A tryptophan on a helix, with a second tryptophan one turn along, is the most distinctive feature of this site on a nucleotidyltransferase domain-containing protein from Thermaerobacter. The binder is a helical miniprotein of 65 residues. All structures and binding outcomes here are computed, and none is measured in an experiment.

Target sequence: MDEGLRRVFPAAADSEREALGMAVGRVLAEWDELDFALGFGSFFEGLPYRDLDVALHSRDGRPLDEATLAAIGRACERVVRLPVDVVDLVAAPLPLRFWASRGIALLVRNPERLADWKERTWLAYWDMAWMYRQQWRDLVRP

Starting binder: MTTTERLKKVKKKIQKAEEITEELVREAAEQGDFEAEETYSDLLETLDKADQYSDIAILRAEARQ

Computed backbone of the complex, before any changes:
């Protein structure tokens, strides 16, 4: 089934986004292998949405297996009663990691590790992007 | 104020600057002033980067408490 067949929900209110984010965080906390998780995408940005996008990062820095990802997604869906799309940040391509890094925190076991991951992701993304910025470098360099 | 509280204040000021800059981008676009629109959009992007750095700083300050 492609995304064109899924229902589009109207933008969620701020209080609903906060409540569901907290509910997802509580589910994710039961999974000891997770270090942190971020909510990103249309739902968490307050836009019309098809699902909740949840990015996960393992505690040991290794990819989560597919069975674990599927189980986490189902556990989240059971609680929020909405489609949930889970993404493994260890396995994700850099553009997806960058977009997720701008999301809201759903689970943070160690703030320093999340900060370090955000910084590495941000720096890597802008290194990749420098050739697209050559014509604007005077405007980006304060 | 604690360091964390001061950094959150910095973040709030950056967010306010983003709001004002977004207004400037919209106004320039409405006026058809594409050079101004481009300049203000670049400023907004720079403020967005500062916003992201403030998140990193806040997280690290929280870790030290």
């Amino acid at each position: 089934m492609d995304e064109g067949l899924r229902r589009v929900f109207p933008a969620a209110a701020d209080s609903e986004r906060e409540a569901l984010g907290m509910a997802v965080g509580r589910v994710l906390a039961e999974w000891d292998e997770l270090d942190f998780a971020l909510g990103f995408g249309s739902f968490f940005e307050g836009l019309p949405y098809r699902d909740l996008d949840v990015a996960l990062h393992s505690r040991d820095g290794r990819p989560l297996d597919e069975a674990t990802l599927a189980a986490i997604g189902r556990a989240c869906e059971r609680v929020v009663r909405l489609p949930v799309d889970v993404v493994d940040l260890v396995a994700a391509p850099l553009p997806l990691r960058f977009w997720a890094s701008r999301g809201i925190a759903l689970l943070v076991r160690n703030p320093e590790r999340l900060a370090d991951w955000k910084e590495r992701t941000w720096l890597a993304y802008w290194d990749m992007a420098w050739m697209y910025r050559q014509q604007w470098r005077d405007l980006v360099r304060p | 104020m604690t360091t964390t509280e001061r950094l959150k204040k910095v973040k709030k000021k950056i967010q306010k600057a983003e709001e004002i800059t977004e207004e400037l981008v919209r106004e320039a676009a409405e006026q058809g002033d594409f050079e101004a629109e481009e300049t203000y959009s670049d400023l907004l992007e720079t403020l967005d980067k500062a916003d992201q750095y403030s998140d990193i700083a806040i997280l690290r300050a929280e870790a030290r408490q």

The binder's second helix faces the site. Below, residues numbered up to 65 belong to the binder, and those from 98 upward to the target. Each step is compared with the parent sequence, the best design up to that point.

Step 1. Could you kindly advise me whether changing glutamate 38 to asparagine, isoleucine 56 to tyrosine and leucine 59 to serine weakens or strengthens the binder's grip? Glu38 has no regular partner, Ile56 rests against Lys118 and Glu119, and Leu59 nestles among Pro111, Leu114, Ala115 and Lys118.

Prediction: It weakens it greatly, and the binder has no reliable placement. Small, polar serine probably cannot fill leucine's largely nonpolar seat, and tyrosine may crowd position 56. The parent stays.

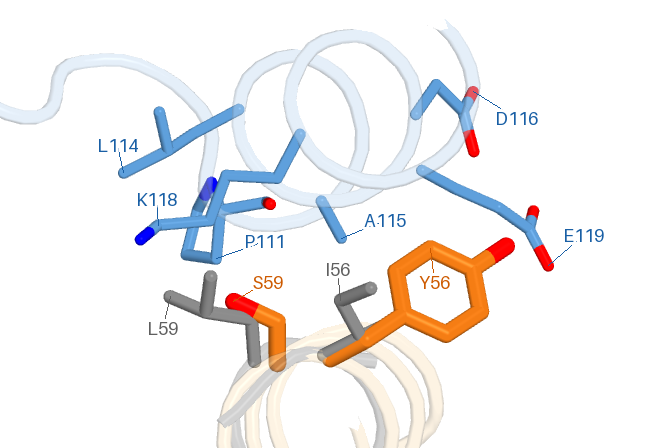
Tyr56 and Ser59 overlaid on the parent's pose near Leu114, Ala115 and Glu119, with old side chains gray, new ones orange and target residues blue. Each close-up shows one of several predicted models, with close polar atoms joined by dashes; the text goes by what most predictions agree on, which may be fewer bonds.

Step 2. Say whether changing glutamate 38 to aspartate, lysine 49 to glutamate and arginine 60 to glutamine raises binding. Glu38 has no partner and Lys49 lies across Trp122 and Trp126. Arg60 touches Ala115 and forms salt bridges with Glu112, Asp116 and Glu119.

Prediction: It doesn't; it lowers it sharply, leaving the pose uncertain. Neutral glutamine cannot form salt bridges, and an acid at 49 probably suits the tryptophan rings less than lysine does. The parent stays.

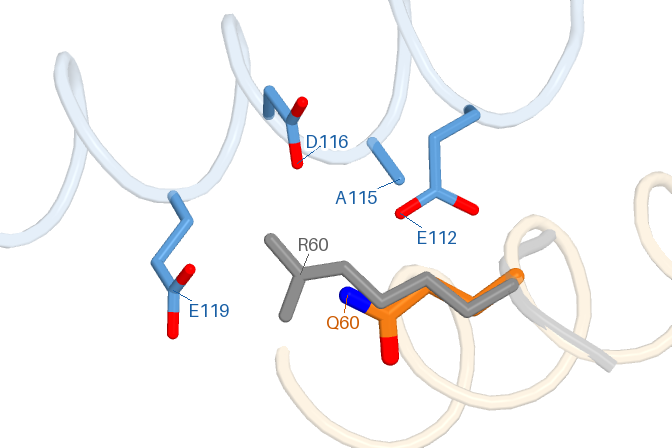
Arginine 60 to glutamine, overlaid on the parent's pose beside Glu112, Asp116 and Glu119.

Step 3. What happens to binding with tyrosine 53 changed to lysine, leucine 59 to aspartate and arginine 60 to lysine? Tyr53 leans on Trp122, Leu59 fills its seat by Leu114, and Arg60 pairs with the acidic patch.

Prediction: It likely falls steeply, and no dependable pose emerges. Burying aspartate's charge in a nonpolar seat is a plausible cause, though losing the tyrosine ring or arginine's broad charged tip could contribute. The parent stays.

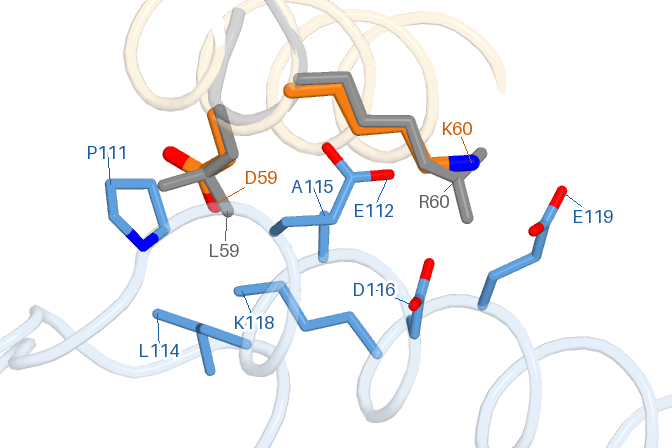
Asp59 and Lys60 overlaid on the parent's pose near Leu114, Asp116 and Glu119.

Step 4. Does changing lysine 9 to isoleucine, phenylalanine 34 to lysine and glutamine 52 to methionine weaken or strengthen the grip? Of these, only Gln52 meets the target, at Trp122.

Prediction: It strengthens it. Met52 reaches Phe98, Arg102, Trp122 and Trp126, and Tyr53 now touches Trp126, although Glu45 loses a salt bridge to Arg133. Flexible, nonpolar methionine suits aromatic surroundings and is the likeliest contributor, but Ile9 and Lys34, still without target contacts, could act through the fold. This becomes the parent sequence.

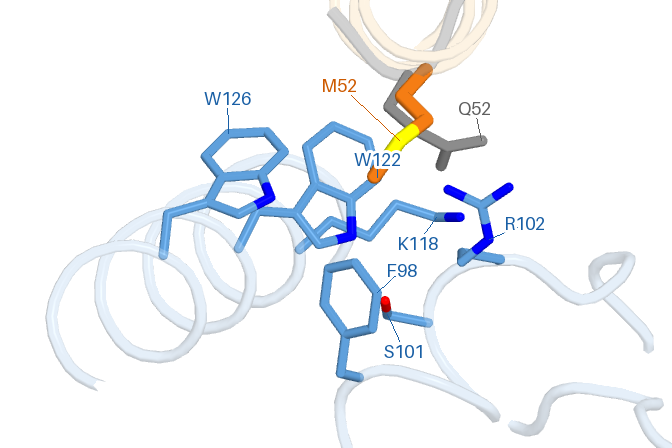
Glutamine 52 to methionine, with Phe98, Arg102, Trp122 and Trp126.

Step 5. Say whether changing aspartate 48 to glutamate, isoleucine 56 to phenylalanine and leucine 59 to phenylalanine raises binding. Asp48 pairs with Arg102, Ile56 now touches Glu119 and Trp122, and Leu59 keeps its seat.

Prediction: It doesn't; it lowers it greatly, with no trustworthy docking. Both phenylalanines are nonpolar, so shape may matter too: rigid rings may not fit where branched side chains do. The parent stays.

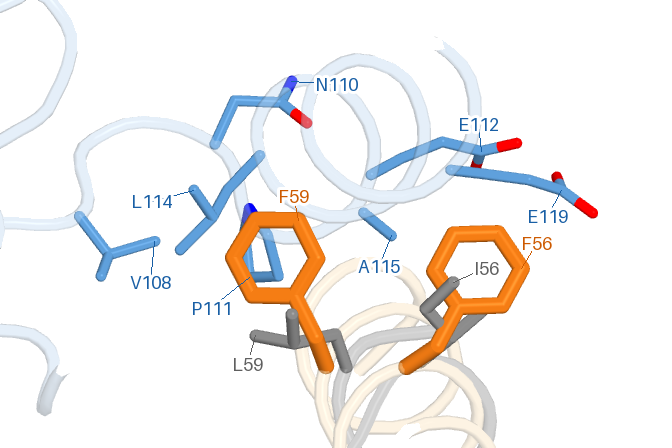
Phe56 and Phe59 overlaid on the parent's pose near Pro111, Leu114 and Glu119.

Step 6. What happens to binding with lysine 49 changed to glutamate and leucine 59 to histidine? Lys49 rests on Trp126, and Leu59 lies between Pro111 and Lys118.

Prediction: It likely drops a long way, and the binder's position is unresolved. Histidine's polar ring seems a poor match for leucine's seat, but Glu49 could be equally responsible. The parent stays.

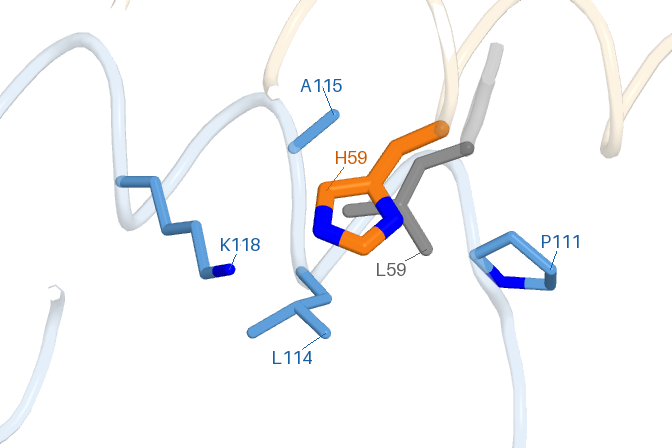
Leucine 59 to histidine, with Pro111, Leu114, Ala115 and Lys118.

Step 7. Could you advise me whether changing glutamate 62 to methionine and alanine 63 to glycine weakens or strengthens the grip? Glu62 only grazes Pro111, and Ala63 sits against Glu112.

Prediction: It strengthens it. Met62 settles onto Pro111, while Gly63 just brushes Pro111 and Glu112. A nonpolar chain probably suits the proline ring better than an acid does, though glycine's share is unknown. Both substitutions join the parent sequence.

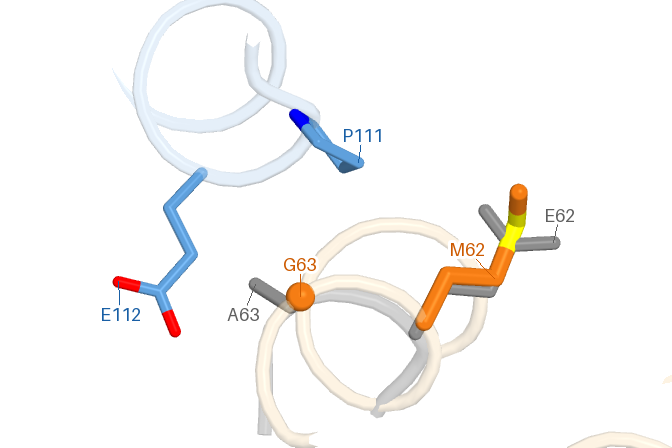
Glutamate 62 to methionine and alanine 63 to glycine, with Pro111 and Glu112.

Step 8. Say whether changing isoleucine 56 to valine, arginine 60 to tryptophan and glycine 63 to histidine raises binding. Ile56 touches Glu119 and Trp122, Arg60 touches Ala115 and pairs with Asp116 and Glu119, and Gly63 skims Pro111 and Glu112.

Prediction: It doesn't; it lowers it substantially. Val56 keeps the same partners, but Trp60 only lies against Glu112, and His63 meets Pro111 as Met62 loses it. The missing salt bridges and that displacement probably both cost something. The parent stays.

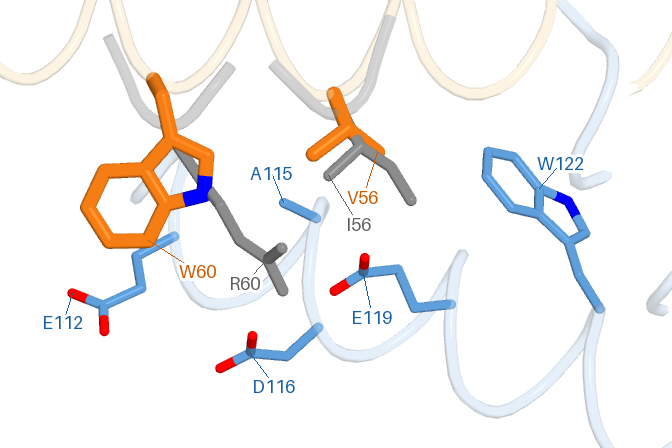
Arginine 60 to tryptophan and isoleucine 56 to valine, with Glu112, Asp116, Glu119 and Trp122.

Step 9. What happens to binding with threonine 4 changed to valine, lysine 11 to arginine and glutamate 22 to lysine? All lie in the first helix, without lasting target contacts.

Prediction: It likely goes up. The new residues make no contacts either, yet Asp55 gains a salt bridge to Lys118, and Ile56 adds Ala115 and Lys118. The contacts do not explain how these substitutions bring that about. All three enter the parent sequence.

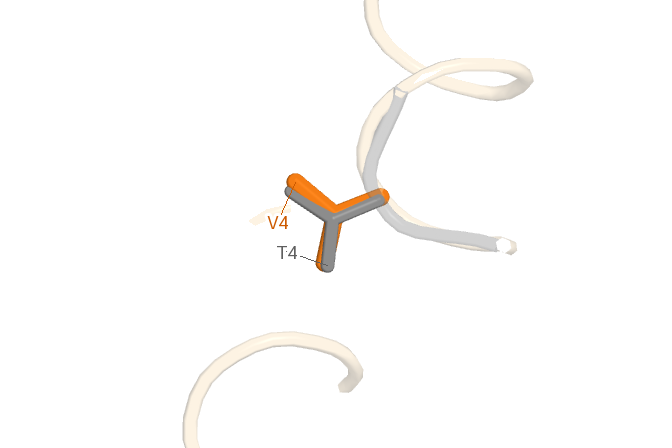
Threonine 4 to valine, with no target residue close enough to be drawn.

Step 10. Does changing lysine 49 to glycine, aspartate 55 to glutamate and arginine 64 to lysine weaken or strengthen the grip? Lys49 covers Trp126, Asp55 pairs with Lys118, and Arg64 grazes Glu112.

Prediction: It weakens it greatly. Glu55 keeps the salt bridge, Lys64 still grazes Glu112, and Glu45 regains Arg133. However, Gly49 merely skims Trp122, and Met52 loses Phe98, Arg102 and Trp126. Glycine removes a side chain and tends to loosen helices, which may unsettle this aromatic cluster. The parent stays.

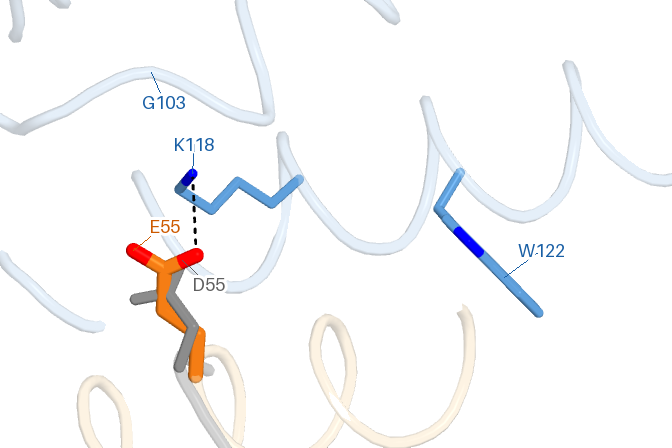
Aspartate 55 to glutamate, with Lys118 and Trp122.

Step 11. Say whether changing arginine 60 to tyrosine, methionine 62 to leucine and arginine 64 to histidine raises binding. Arg60 pairs with Asp116 and Glu119, Met62 covers Pro111, and Arg64 brushes Glu112.

Prediction: It doesn't; it lowers it. Leu62 holds Pro111 and His64 hydrogen-bonds to Glu112, but Tyr60 hardly reaches the target, and Ile56 loses Ala115 and Lys118. The new hydrogen bond probably cannot replace arginine's salt bridges. The parent stays.

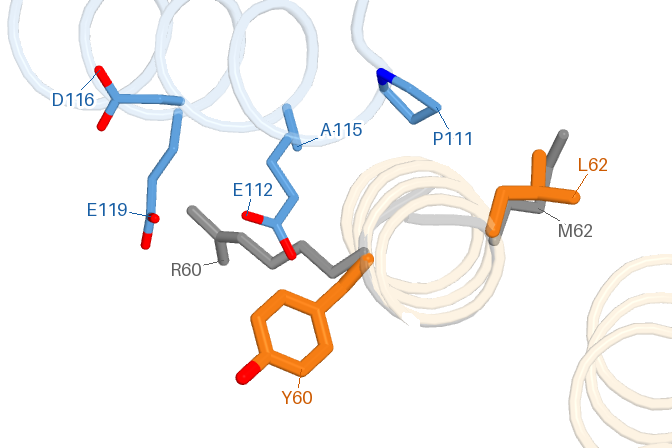
Arginine 60 to tyrosine and methionine 62 to leucine, with Pro111, Asp116 and Glu119.

Step 12. What happens to binding with aspartate 55 changed to methionine and glycine 63 to valine? Asp55 pairs with Lys118, and Gly63 lightly touches Pro111 and Glu112.

Prediction: It likely falls sharply, with no credible pose. Methionine cannot balance the lysine's charge, and valine, like histidine earlier, may be too bulky at 63. The parent stays.

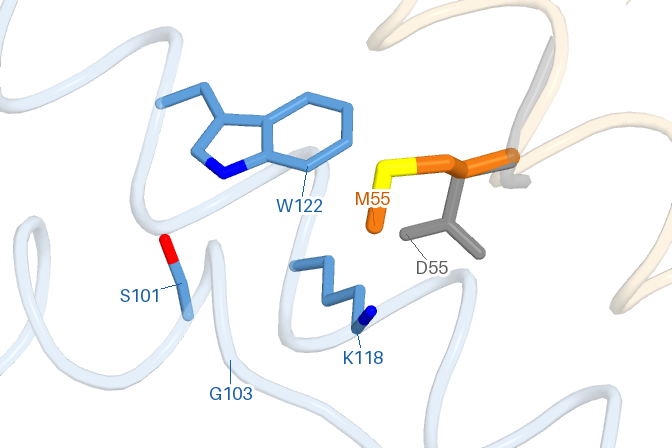
Aspartate 55 to methionine, overlaid on the parent's pose near Lys118 and Trp122.

Step 13. Could you advise me whether changing aspartate 48 to glutamate, tyrosine 53 to lysine and aspartate 55 to glutamate weakens or strengthens the grip? Asp48 pairs with Arg102, Tyr53 touches Glu119 and Trp126, and Asp55 pairs with Lys118.

Prediction: It weakens it greatly. Glu55 keeps its partner, but Glu48 and Met52 lose Arg102, Lys53 touches only Trp122, and Ile56 loses Ala115 and Lys118. New contacts from Glu45 to Arg133 and Lys49 to Trp122 apparently do not compensate. Side-chain length may matter at 48, and the ring at 53. The parent stays.

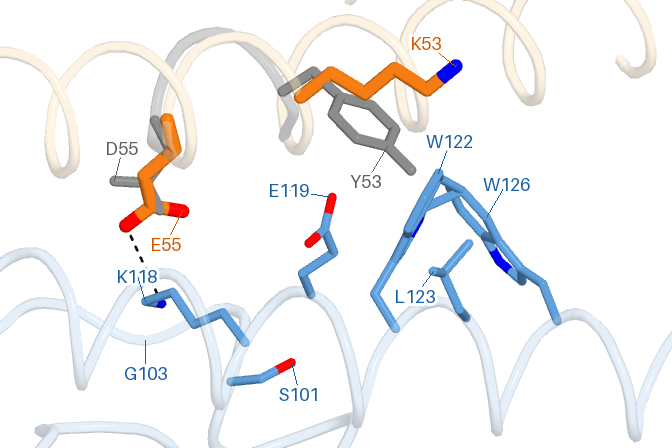
Tyrosine 53 to lysine and aspartate 55 to glutamate, with Lys118, Glu119, Trp122 and Trp126.

Step 14. Say whether changing leucine 59 to alanine, arginine 60 to isoleucine and arginine 64 to glycine raises binding. Leu59 fills its seat, Arg60 engages Asp116 and Glu119, and Arg64 skims Glu112.

Prediction: It doesn't; it lowers it steeply, and the placement is unreliable. Alanine probably leaves the seat underfilled, while isoleucine offers the acids no charge. The parent stays.

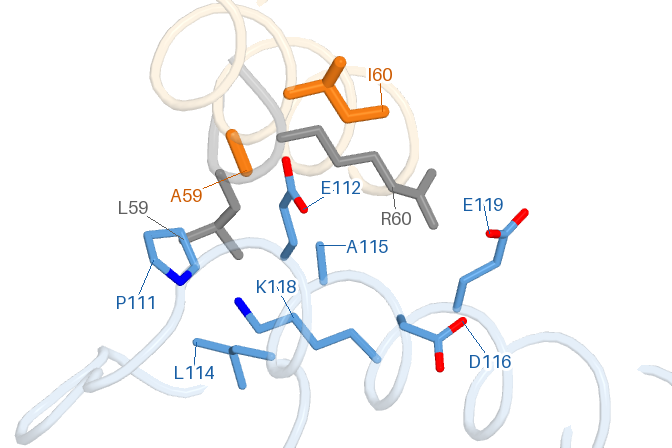
Leucine 59 to alanine and arginine 60 to isoleucine, with Leu114, Asp116 and Glu119.

Step 15. What happens to binding with methionine 52 changed to alanine, aspartate 55 to glutamate and arginine 64 to lysine? Met52 spans Phe98, Arg102 and both tryptophans, Asp55 pairs with Lys118, and Arg64 grazes Glu112.

Prediction: It likely goes far down. Glu55 and Lys64 keep their partners, but Ala52 reaches only Trp122, and Ile56 loses Ala115 and Lys118. Alanine seems too short, although Glu55 is also suspect, since every variant carrying it fares poorly. The parent stays.

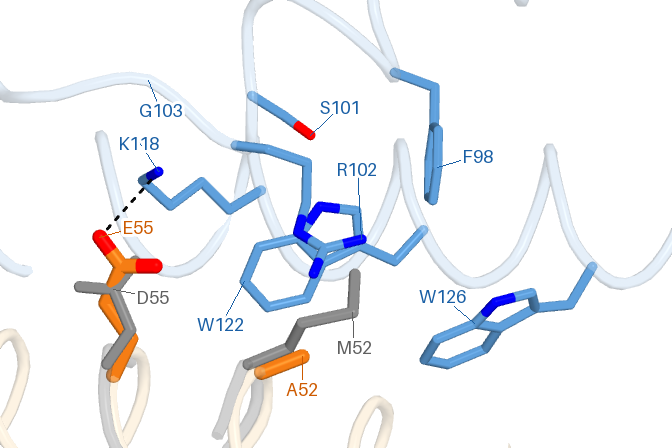
Methionine 52 to alanine and aspartate 55 to glutamate, with Phe98, Lys118, Trp122 and Trp126.

Step 16. Does changing aspartate 48 to histidine and leucine 59 to arginine weaken or strengthen the grip? Asp48 pairs with Arg102, and Leu59 contacts Pro111, Leu114, Ala115 and Lys118.

Prediction: It weakens it greatly, and the binder shifts. Arg59 forms salt bridges with Glu112, Asp116 and Glu119. His48 rests against Arg102, which now pairs with Glu45. Ile56 trades Ala115 for Leu123, Tyr53 loses Glu119, and Asp55 loses Lys118. The new charge pairs apparently do not repay leaving the nonpolar seat. The parent stays.

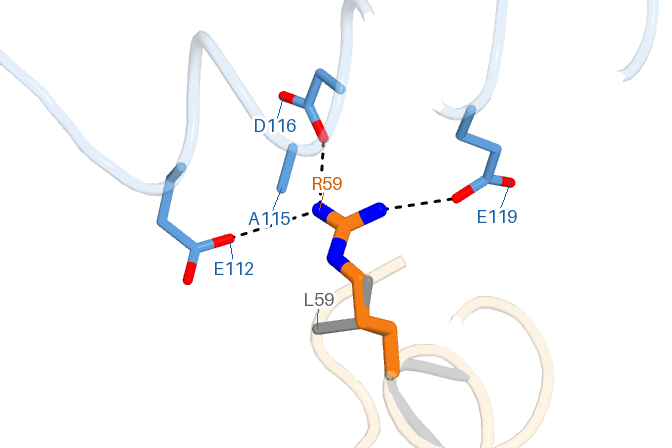
Leucine 59 to arginine, with the old binder overlaid on the new pose beside Glu112, Asp116 and Glu119.

Step 17. Say whether changing aspartate 55 and leucine 59 to asparagine raises binding. Asp55 pairs with Lys118, which Leu59 also touches from its seat.

Prediction: It doesn't; it lowers it sharply, without a settled pose. Asparagine is near both in size, so the lost charge at 55 and added polarity at 59 are plausible causes. The parent stays.

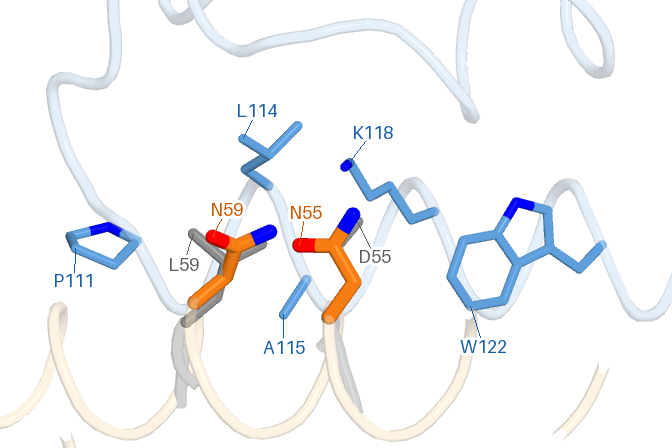
Asn55 and Asn59 overlaid on the parent's pose near Leu114 and Lys118.

Step 18. What happens to binding with aspartate 55 changed to threonine, isoleucine 56 to asparagine and leucine 59 to arginine? All three touch Lys118; Ile56 also meets Ala115, Glu119 and Trp122, and Leu59 sits by Leu114.

Prediction: It likely drops greatly, and no convincing complex forms. Removing a salt bridge and the nonpolar side chains together probably strips the middle of the interface. The parent stays.

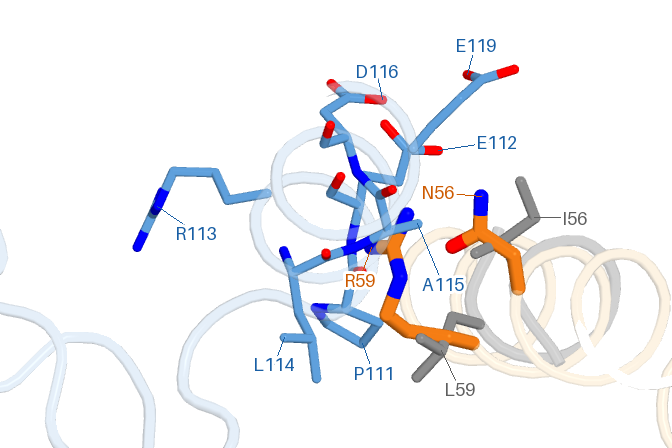
Asn56 and Arg59 overlaid on the parent's pose near Leu114, Ala115 and Glu119.

The best design is the one from step 9, carrying the substitutions of steps 4, 7 and 9. It is predicted to bind far better than the start, with a confidently modelled interface.

Final binder: MTTVERLKIVRKKIQKAEEITKELVREAAEQGDKEAEETYSDLLETLDKADMYSDIAILRAMGRQ

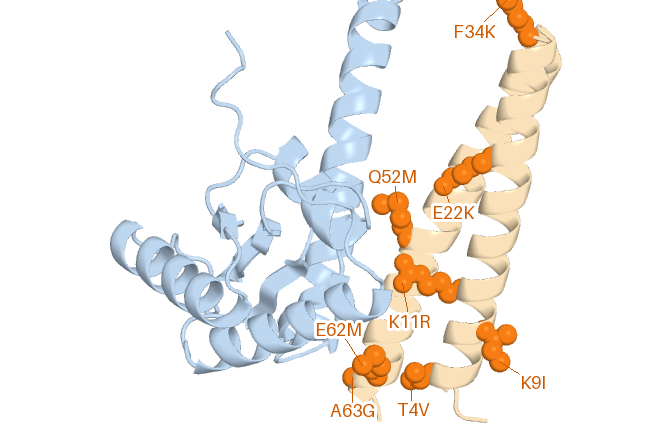
The final complex, with the target pale blue, the binder pale orange and side chains that differ from the start as orange spheres.

Because substitutions always come in groups, the preferences of single positions are inferences. The predictions favor a helix with a nonpolar stripe: a long, flexible methionine at 52 among Phe98, Trp122 and Trp126, isoleucine at 56 between Ala115 and Trp122, leucine at 59 by Leu114, and a nonpolar side chain such as methionine at 62 on Pro111. Lys49 and Tyr53 cover Trp126. Matched charges flank the stripe: Asp48 for Arg102, Asp55 for Lys118, and Arg60 for Asp116 and Glu119.

The predictions argue against replacing Leu59, whether with something smaller, aromatic, polar or charged. They also disfavor rings or polar groups at 56, a short side chain at 52, an acid or glycine at 49, bulk at 63, and giving up Arg60. Even glutamate for aspartate at 48 or 55 appears only in designs predicted to bind much more weakly.